Student: How does this 69-residue minibinder sit on its target, a DUF1801 domain-containing protein from Deinococcus cavernae?

Target: MLFTQEEVNQRIQTDYEKLLRILPFEIREALKPVINDSEEVKIRFGRPLKIKHHGKWHKYDLVIRQDHLTDFRSRIDHIRDDNRAGIDGTGHRISRIPSADGKGTDGFNIRIARLYLISD

Starting design: KKQIYIVKMPVSDDPDDKNDDDDDDFDDAYKFFLSFVRSLARKKGLRLRKMRFFRTKNYYYLIIEFEEQ

The two are predicted to dock like this:
């Protein structure tokens, strides 16, 4: 009753979809074509969207607006007092970046977990 | 028969993304990965045989060994 490689591949894609589903539309569309190679997404108010592929950051032609932050926040169920959140059933982690004045949210960082099956 | 899995997640290199120190992030990542491991085991009714969790400069690694009942 062990996992097949196909089942692992399906789980990887299911976990990616859970992340994509909670992203604002413009950010989701930027991440979707590269998500299989993506490690981290940086979403910072007033700065270009950045996505890390193979250890290197890439800037996207999308400057993050407040409506992006509000939309993303509304889709995250619970953010802990230490600014950490997760996506249920996945290994992905979300960090909220407080604003410099401490009164709001400056952005989010998303660390993407990847599952590998290695047969013995 | 057994299977070995690796879960890999980056250590953040963004200074603005950081709480107080790396030990707190390590402990939190470990707890988060335990939840993930339990989800995997439950889906197939597998027994967790071994688990190793460690951090390199750039990545957290969780190595999981499952076996059939």
């Amino acid at each position: 009753m062990l996992f097949t490689q196909e089942e692992v591949n399906q789980r990887i894609q299911t976990d990616y979809e859970k992340l994509l589903r909670i992203l604002p539309f413009e950010i989701r569309e930027a991440l979707k074509p590269v998500i299989n190679d993506s490690e981290e997404v940086k979403i910072r108010f007033g700065r270009p969207l950045k996505i890390k592929h193979h250890g290197k950051w890439h800037k996207y032609d999308l400057v993050i607006r407040q409506d992006h932050l509000t939309d993303f926040r509304s889709r995250i169920d619970h953010i802990r007092d230490d600014n950490r959140a997760g996506i249920d059933g996945t290994g992905h982690r979300i960090s909220r970046i407080p604003s410099a004045d401490g009164k709001g949210t400056d952005g989010f960082n998303i660390r993407i977990a990847r599952l590998y099956l290695i047969s013995d | 028969k057994k299977q070995i899995y690796i879960v890999k997640m980056p250590v953040s290199d963004d200074p603005d993304d950081k709480n107080d120190d790396d030990d707190d992030d390590f402990d939190d990542a470990y707890k988060f990965f335990l939840s993930f491991v339990r989800s995997l085991a439950r889906k197939k009714g597998l027994r967790l045989r071994k688990m190793r969790f460690f951090r390199t400069k750039n990545y957290y690694y969780l190595i999981i060994e499952f076996e059939e009942q």

Tutor: In the model, the binder's first strand pairs with the target's strand from R114 to I118. An acidic binder loop faces the target's lysines and arginines, while a binder helix lays F32 and F36 over the target's G89 to R93 stretch. Every structure and outcome here is computed, not measured, with effects drawn from comparing predicted interfaces.

Student: Each round edits the binder's best version so far, the parent sequence. Binding after N58R: up, down or flat?

Tutor: Flat, by the prediction. This binder loop position makes no steady target contact as asparagine or arginine, so the added charge has no partner.

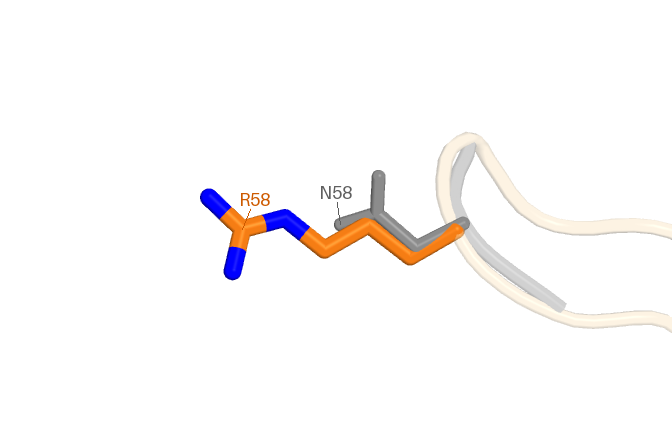
Close-up of N58R, with no target residue near enough to draw; close-ups show old side chains gray, new ones orange and target residues blue. Only one of the repeated predictions is pictured each time, with dashes for its possible hydrogen bonds; the text goes by what most predictions agree on, which may be fewer bonds.

Student: I'm worried F33D might wreck binding. Should I be?

Tutor: No, it seems to leave predicted binding alone. In the binder's helix, F33 only grazes target G91, whereas aspartate forms a salt bridge with target R11. Binder D28 loses its bridge to target R84, which may offset the gain.

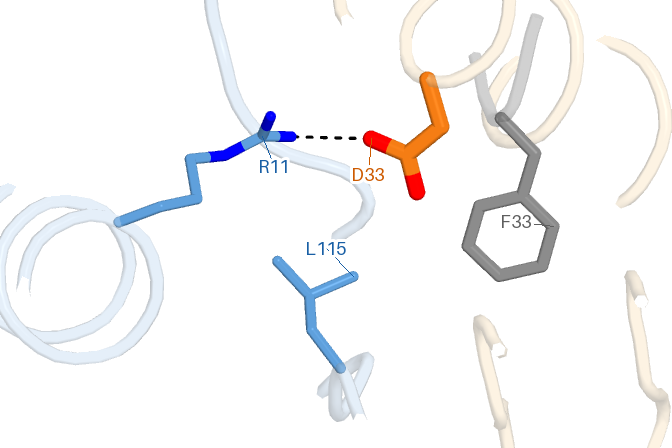
F33D with target R11 and L115, the old binder laid onto the new pose.

Student: Claim: the L46I variant is a better binder than the parent sequence. Agree or disagree?

Tutor: Disagree; it's predicted to be about equal. Both hydrophobic side chains rest against target L2 and F3 from this binder loop, which apparently tolerates either shape.

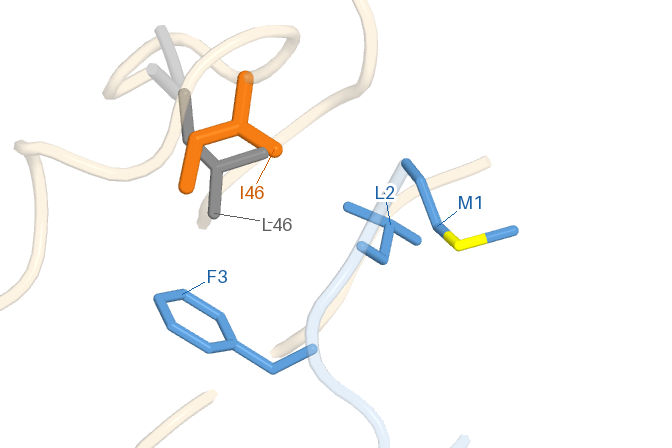
L46I with target M1, L2 and F3.

Student: Is the Y5L variant worth pursuing for binding?

Tutor: Yes, it's predicted to bind better and becomes the parent sequence. On the binder's first strand, tyrosine touches target F3, L115 and L117; leucine keeps only L117. Meanwhile binder Q3 gains a hydrogen bond to target S119, and binder V7 meets target L115. Perhaps the smaller side chain lets the strand settle against this hydrophobic patch.

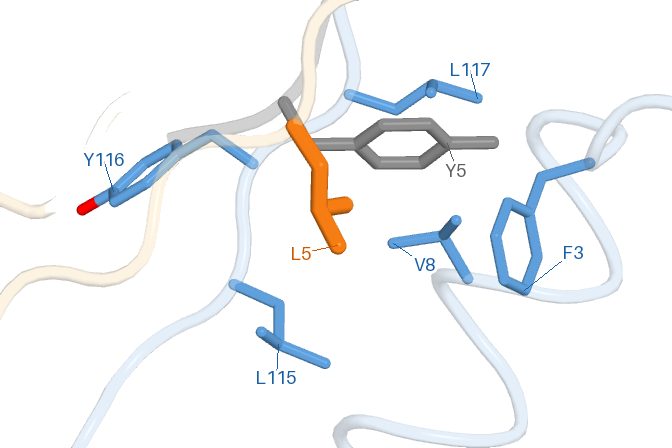
Y5L with target F3, L115 and L117.

Student: Up, down or flat after Q3M/L5M/F32V/L40W?

Tutor: Down, in the prediction. On the binder's strand, M3 loses glutamine's hydrogen bonds to the target's F3 backbone and S119, while M5 trades target L117 for F3 and L115. In the helix, V32 leaves target G91, H92 and R93 for G89 and T90. Binder W40 extends from target R11 to F3, E7 and V8, so a broader touch doesn't rescue the set. No single edit can be blamed.

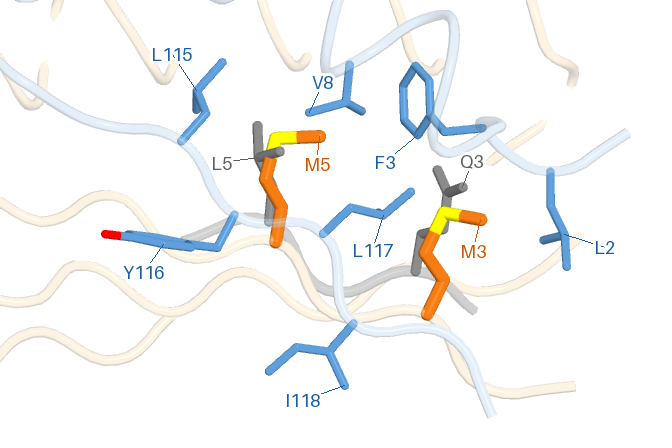
Q3M and L5M with target L2, F3, L115 and L117.

Student: Should I worry that I4L might wreck binding?

Tutor: No, expected binding holds steady. This binder strand position pairs with target I118 through the backbone, which leucine offers just as isoleucine does.

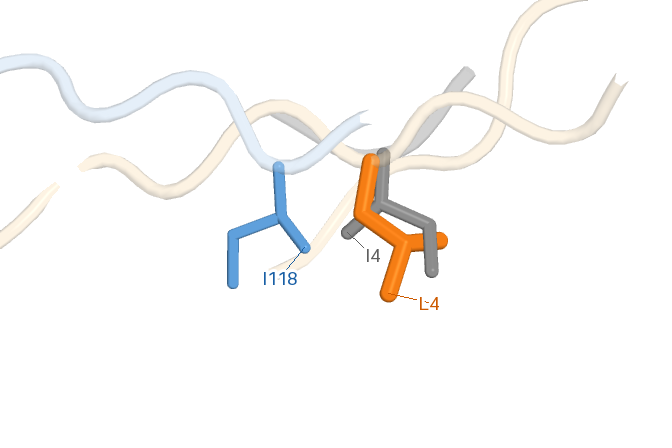
I4L with target I118.

Student: Claim: K1Q/Q3L/F36Q/L46P beats the parent sequence. Agree?

Tutor: Disagree; it's predicted to bind worse. Binder Q1 leaves target L2, and binder L3 lacks glutamine's hydrogen bonds. In the helix, Q36 keeps only target T90, where phenylalanine also covers G89, G91 and L115. Binder P46 lets go of target M1, L2 and F3. Lost hydrophobic cover is a plausible cause, though these edits aren't separated.

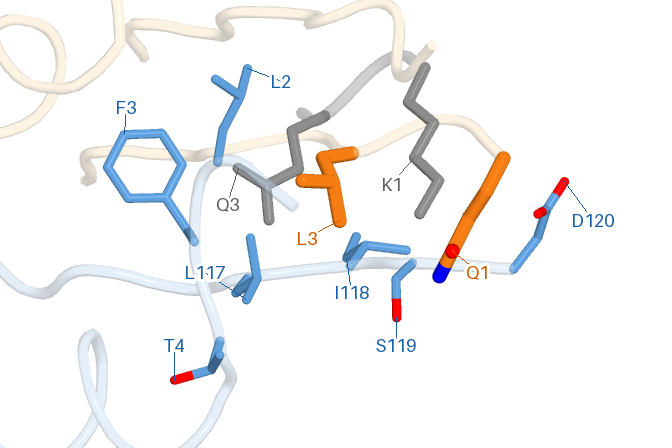
Q3L and K1Q with target L2, F3, L117, S119 and D120.

Student: Is I6V/D14E/A29V/L46A worth pursuing?

Tutor: Not for binding; the prediction is essentially unchanged. Binder V6 preserves the backbone pairing and packing with target Y116. Binder E14 still bridges to target K42 but loses K50 and W57. Helix position 29 hardly reaches the target either way, and binder A46 retains just target L2. Together, those losses appear tolerable.

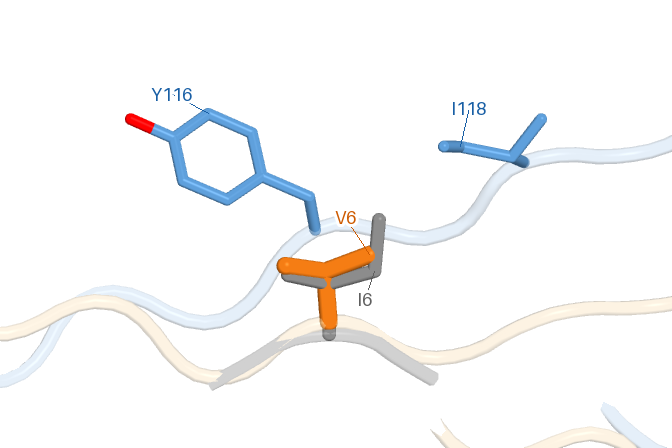
I6V with target Y116 and I118.

Student: Binding after I6M: up, down or flat?

Tutor: Up, as modelled, so this becomes the parent sequence. Methionine keeps the strand's contacts with target Y116 and also reaches I118. Nearby, binder I4 gains packing on target I118 and backbone pairing with S119. A longer, flexible, nonpolar side chain may span this surface better than a short branched one.

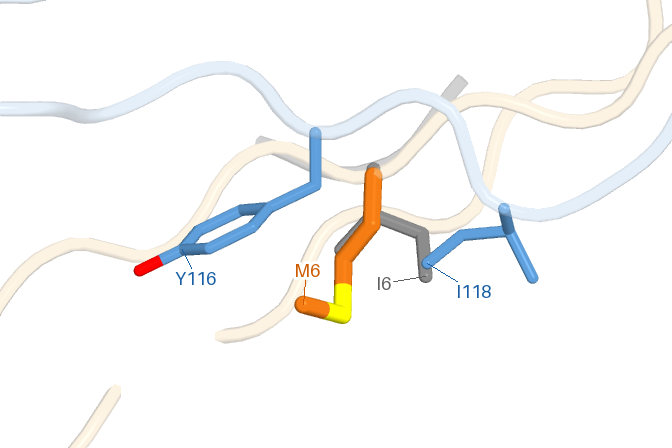
I6M with target Y116 and I118.

Student: I'm worried about D28N. Could it wreck binding?

Tutor: No, predicted binding stays level. In the binder's helix, D28 bridges to target R80 and R93 but sits near the acidic target D82. Asparagine keeps a hydrogen bond to R93 and removes both attraction and repulsion, which may cancel out.

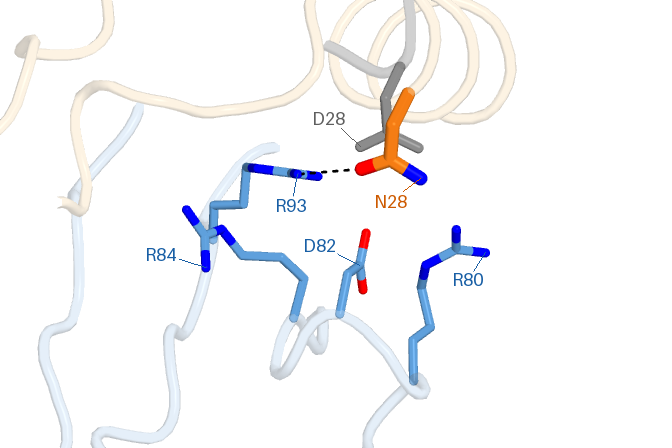
D28N with target R80, D82, R84 and R93.

Student: Claim: D20E makes a better binder. Agree or disagree?

Tutor: Disagree; the predictions are about equal. The loop aspartate merely brushes target R84, and glutamate finds no steady partner, so little changes hands.

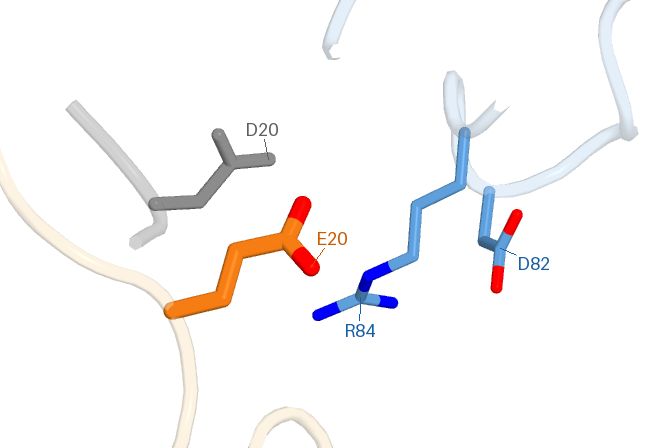
D20E with target D82 and R84.

Student: Is M6E/D28H/F32I/Y60P worth pursuing?

Tutor: No, it's predicted to bind far worse, and the pose shifts. Binder E6 keeps its backbone pairing but stops packing on target Y116, and puts a charge against hydrophobic I118. Binder H28 replaces salt bridges with contacts to target T90, G91 and R93, while binder I32 loses target H92 and R93. Binder position 60 hardly touches the target, but proline could disrupt its strand. Any of these might contribute.

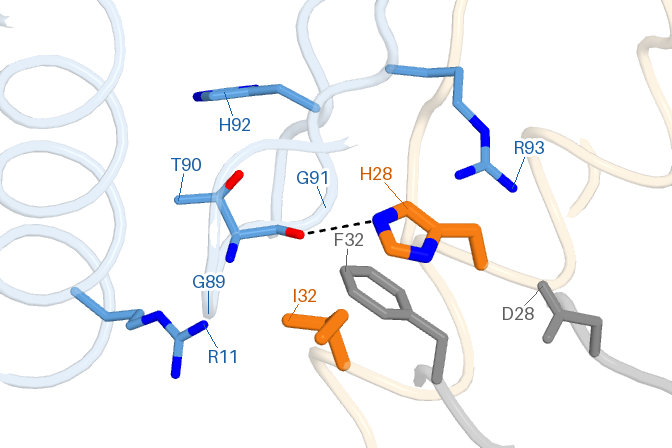
F32I and D28H with target T90, G91, H92 and R93, the old binder laid onto the new pose.

Student: Up, down or flat after I4T?

Tutor: Flat, as computed. Threonine preserves the strand pairing and the packing on target I118, and adds a hydrogen bond to target S119. That brings no clear gain, perhaps because the hydroxyl must give up water to form it.

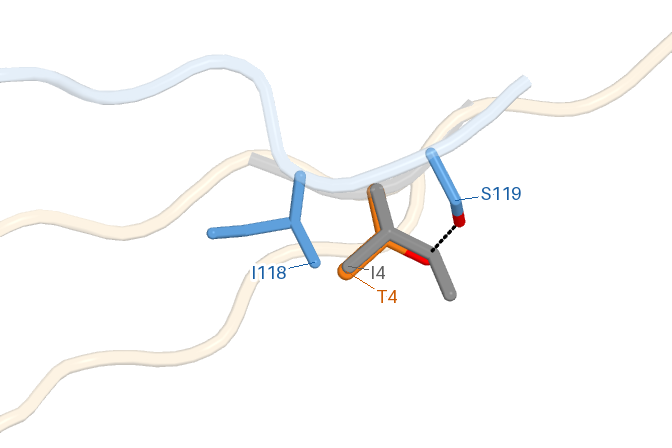
I4T with target I118 and S119.

Student: Might V7I wreck binding?

Tutor: No, it's expected to leave binding alone. On the binder's strand, valine skims target A113, R114 and L115, while the larger isoleucine rests on L115. The extra contact seems too modest to matter.

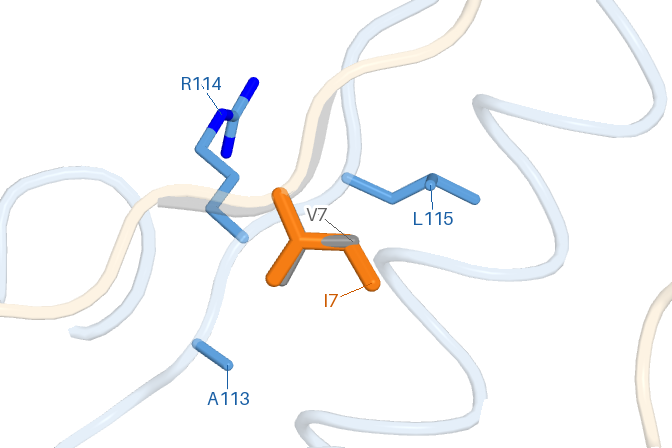
V7I with target A113, R114 and L115.

Student: Claim: V11I outdoes the parent sequence. Agree?

Tutor: Disagree; predicted binding is about the same. The loop valine only grazes target E40, K52 and R111, and isoleucine makes no steady contact. Those charged neighbours offer little to a hydrophobic side chain.

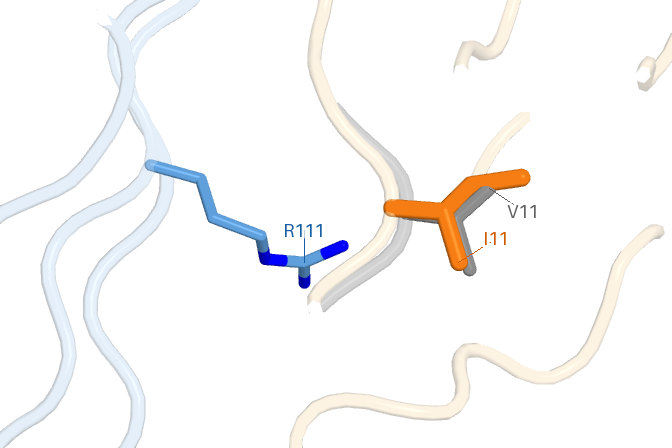
V11I with target R111.

Student: Is L5Y/P10R/V11G/N19D worth pursuing?

Tutor: No, predicted binding is far worse. Binder Y5 adds target L117 to F3 and L115, but reverses an earlier favorable edit. Binder R10 swaps proline's packing on target E39 and R111 for a salt bridge to E39, and lands near the positive target K52. Binder positions 11 and 19 stay marginal. Losing proline and adding glycine could loosen the strand's end, though no edit is isolated here.

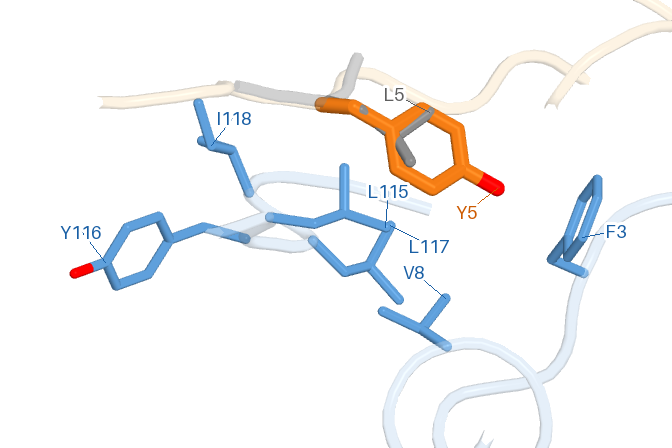
L5Y with target F3, L115 and L117.

Student: Binding after D24E: up, down or flat?

Tutor: Flat, in the model. The loop aspartate bridges to target R84, R93 and R111, whereas glutamate only brushes R84. The contacts don't explain why that loss costs so little.

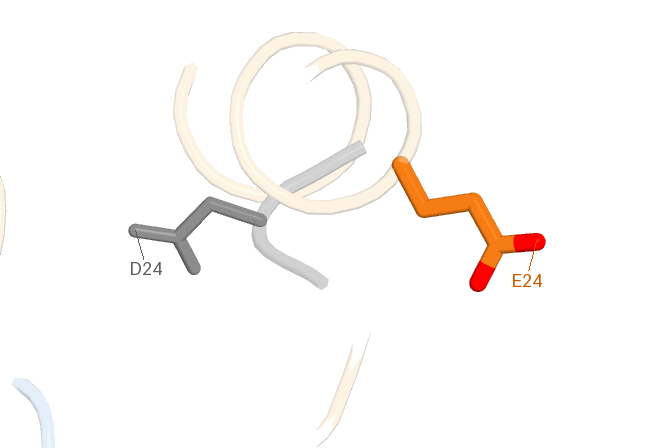
D24E, the old binder laid onto the new pose, with no target residue near enough to draw.

Student: I'm worried D14E might wreck binding. Should I be?

Tutor: No, predicted binding holds. Glutamate keeps the salt bridge to target K42, trades K50 for R44 and leaves W57. Other binder aspartates change partners too, suggesting an adaptable loop on a broadly positive surface.

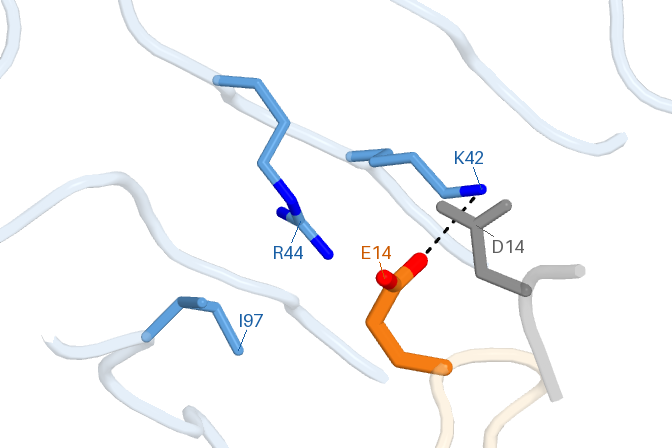
D14E with target K42, R44 and I97, the old binder laid onto the new pose.

Student: Claim: I4T/D28N/A29V/F32D is a better binder than the parent sequence. Agree or disagree?

Tutor: Agree, it's predicted to bind better and is carried forward. Binder T4 adds its hydrogen bond to target S119, and binder V29 remains peripheral. Binder N28 gives up the salt bridges to target R80 and R93, and binder D32 takes them over in place of phenylalanine's packing on target G91, H92 and R93. Moving the charge along the helix may keep the attraction while avoiding target D82. I4T and D28N are each flat alone, which hints at F32D, but the credit belongs to the combination.

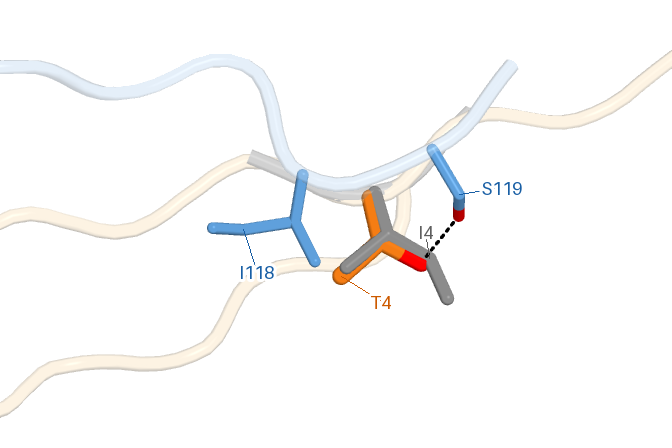
I4T with target I118 and S119.

Student: Which design is best overall?

Tutor: That one, carrying I4T/Y5L/I6M/D28N/A29V/F32D. Its modelled interface is confident, and it's predicted to bind far better than the start.

Final design: KKQTLMVKMPVSDDPDDKNDDDDDDFDNVYKDFLSFVRSLARKKGLRLRKMRFFRTKNYYYLIIEFEEQ

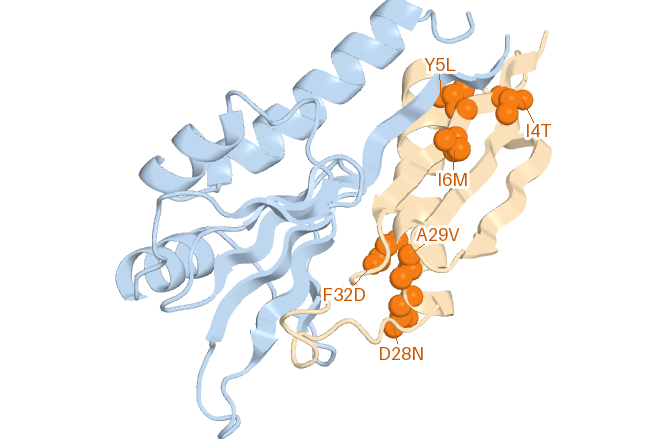
The whole final complex, with the target pale blue, the binder pale orange and side chains that differ from the start as orange spheres.

Student: So what does this target want from a binder?

Tutor: The predictions favor a strand that pairs through binder positions 4, 6 and 8 with the target's R114 to S119 stretch. Leucine suits position 5, beside target F3, L115 and L117, and methionine suits position 6, across target Y116 and I118. Position 4 accepts isoleucine, leucine or threonine.

Around that strand, the best model keeps binder Q3 bonded to the target's F3 backbone, binder P10 against target E39 and R111, binder F36 over target G89 to G91, and a hydrophobic position 46 by target L2 and F3. It meets the target's positive patches with acids: the loop faces K42, R44 and R84, and binder D32, alongside a neutral position 28, faces R80 and R93.

The predictions argue against tyrosine at binder position 5. More tentatively, since these edits appear only in losing combinations, avoid replacing Q3, P10 or F36, or putting glutamate at 6, valine or isoleucine at 32, or proline at 46 or 60. Expect little from conservative swaps in the acidic loop, or from a new contact for its own sake.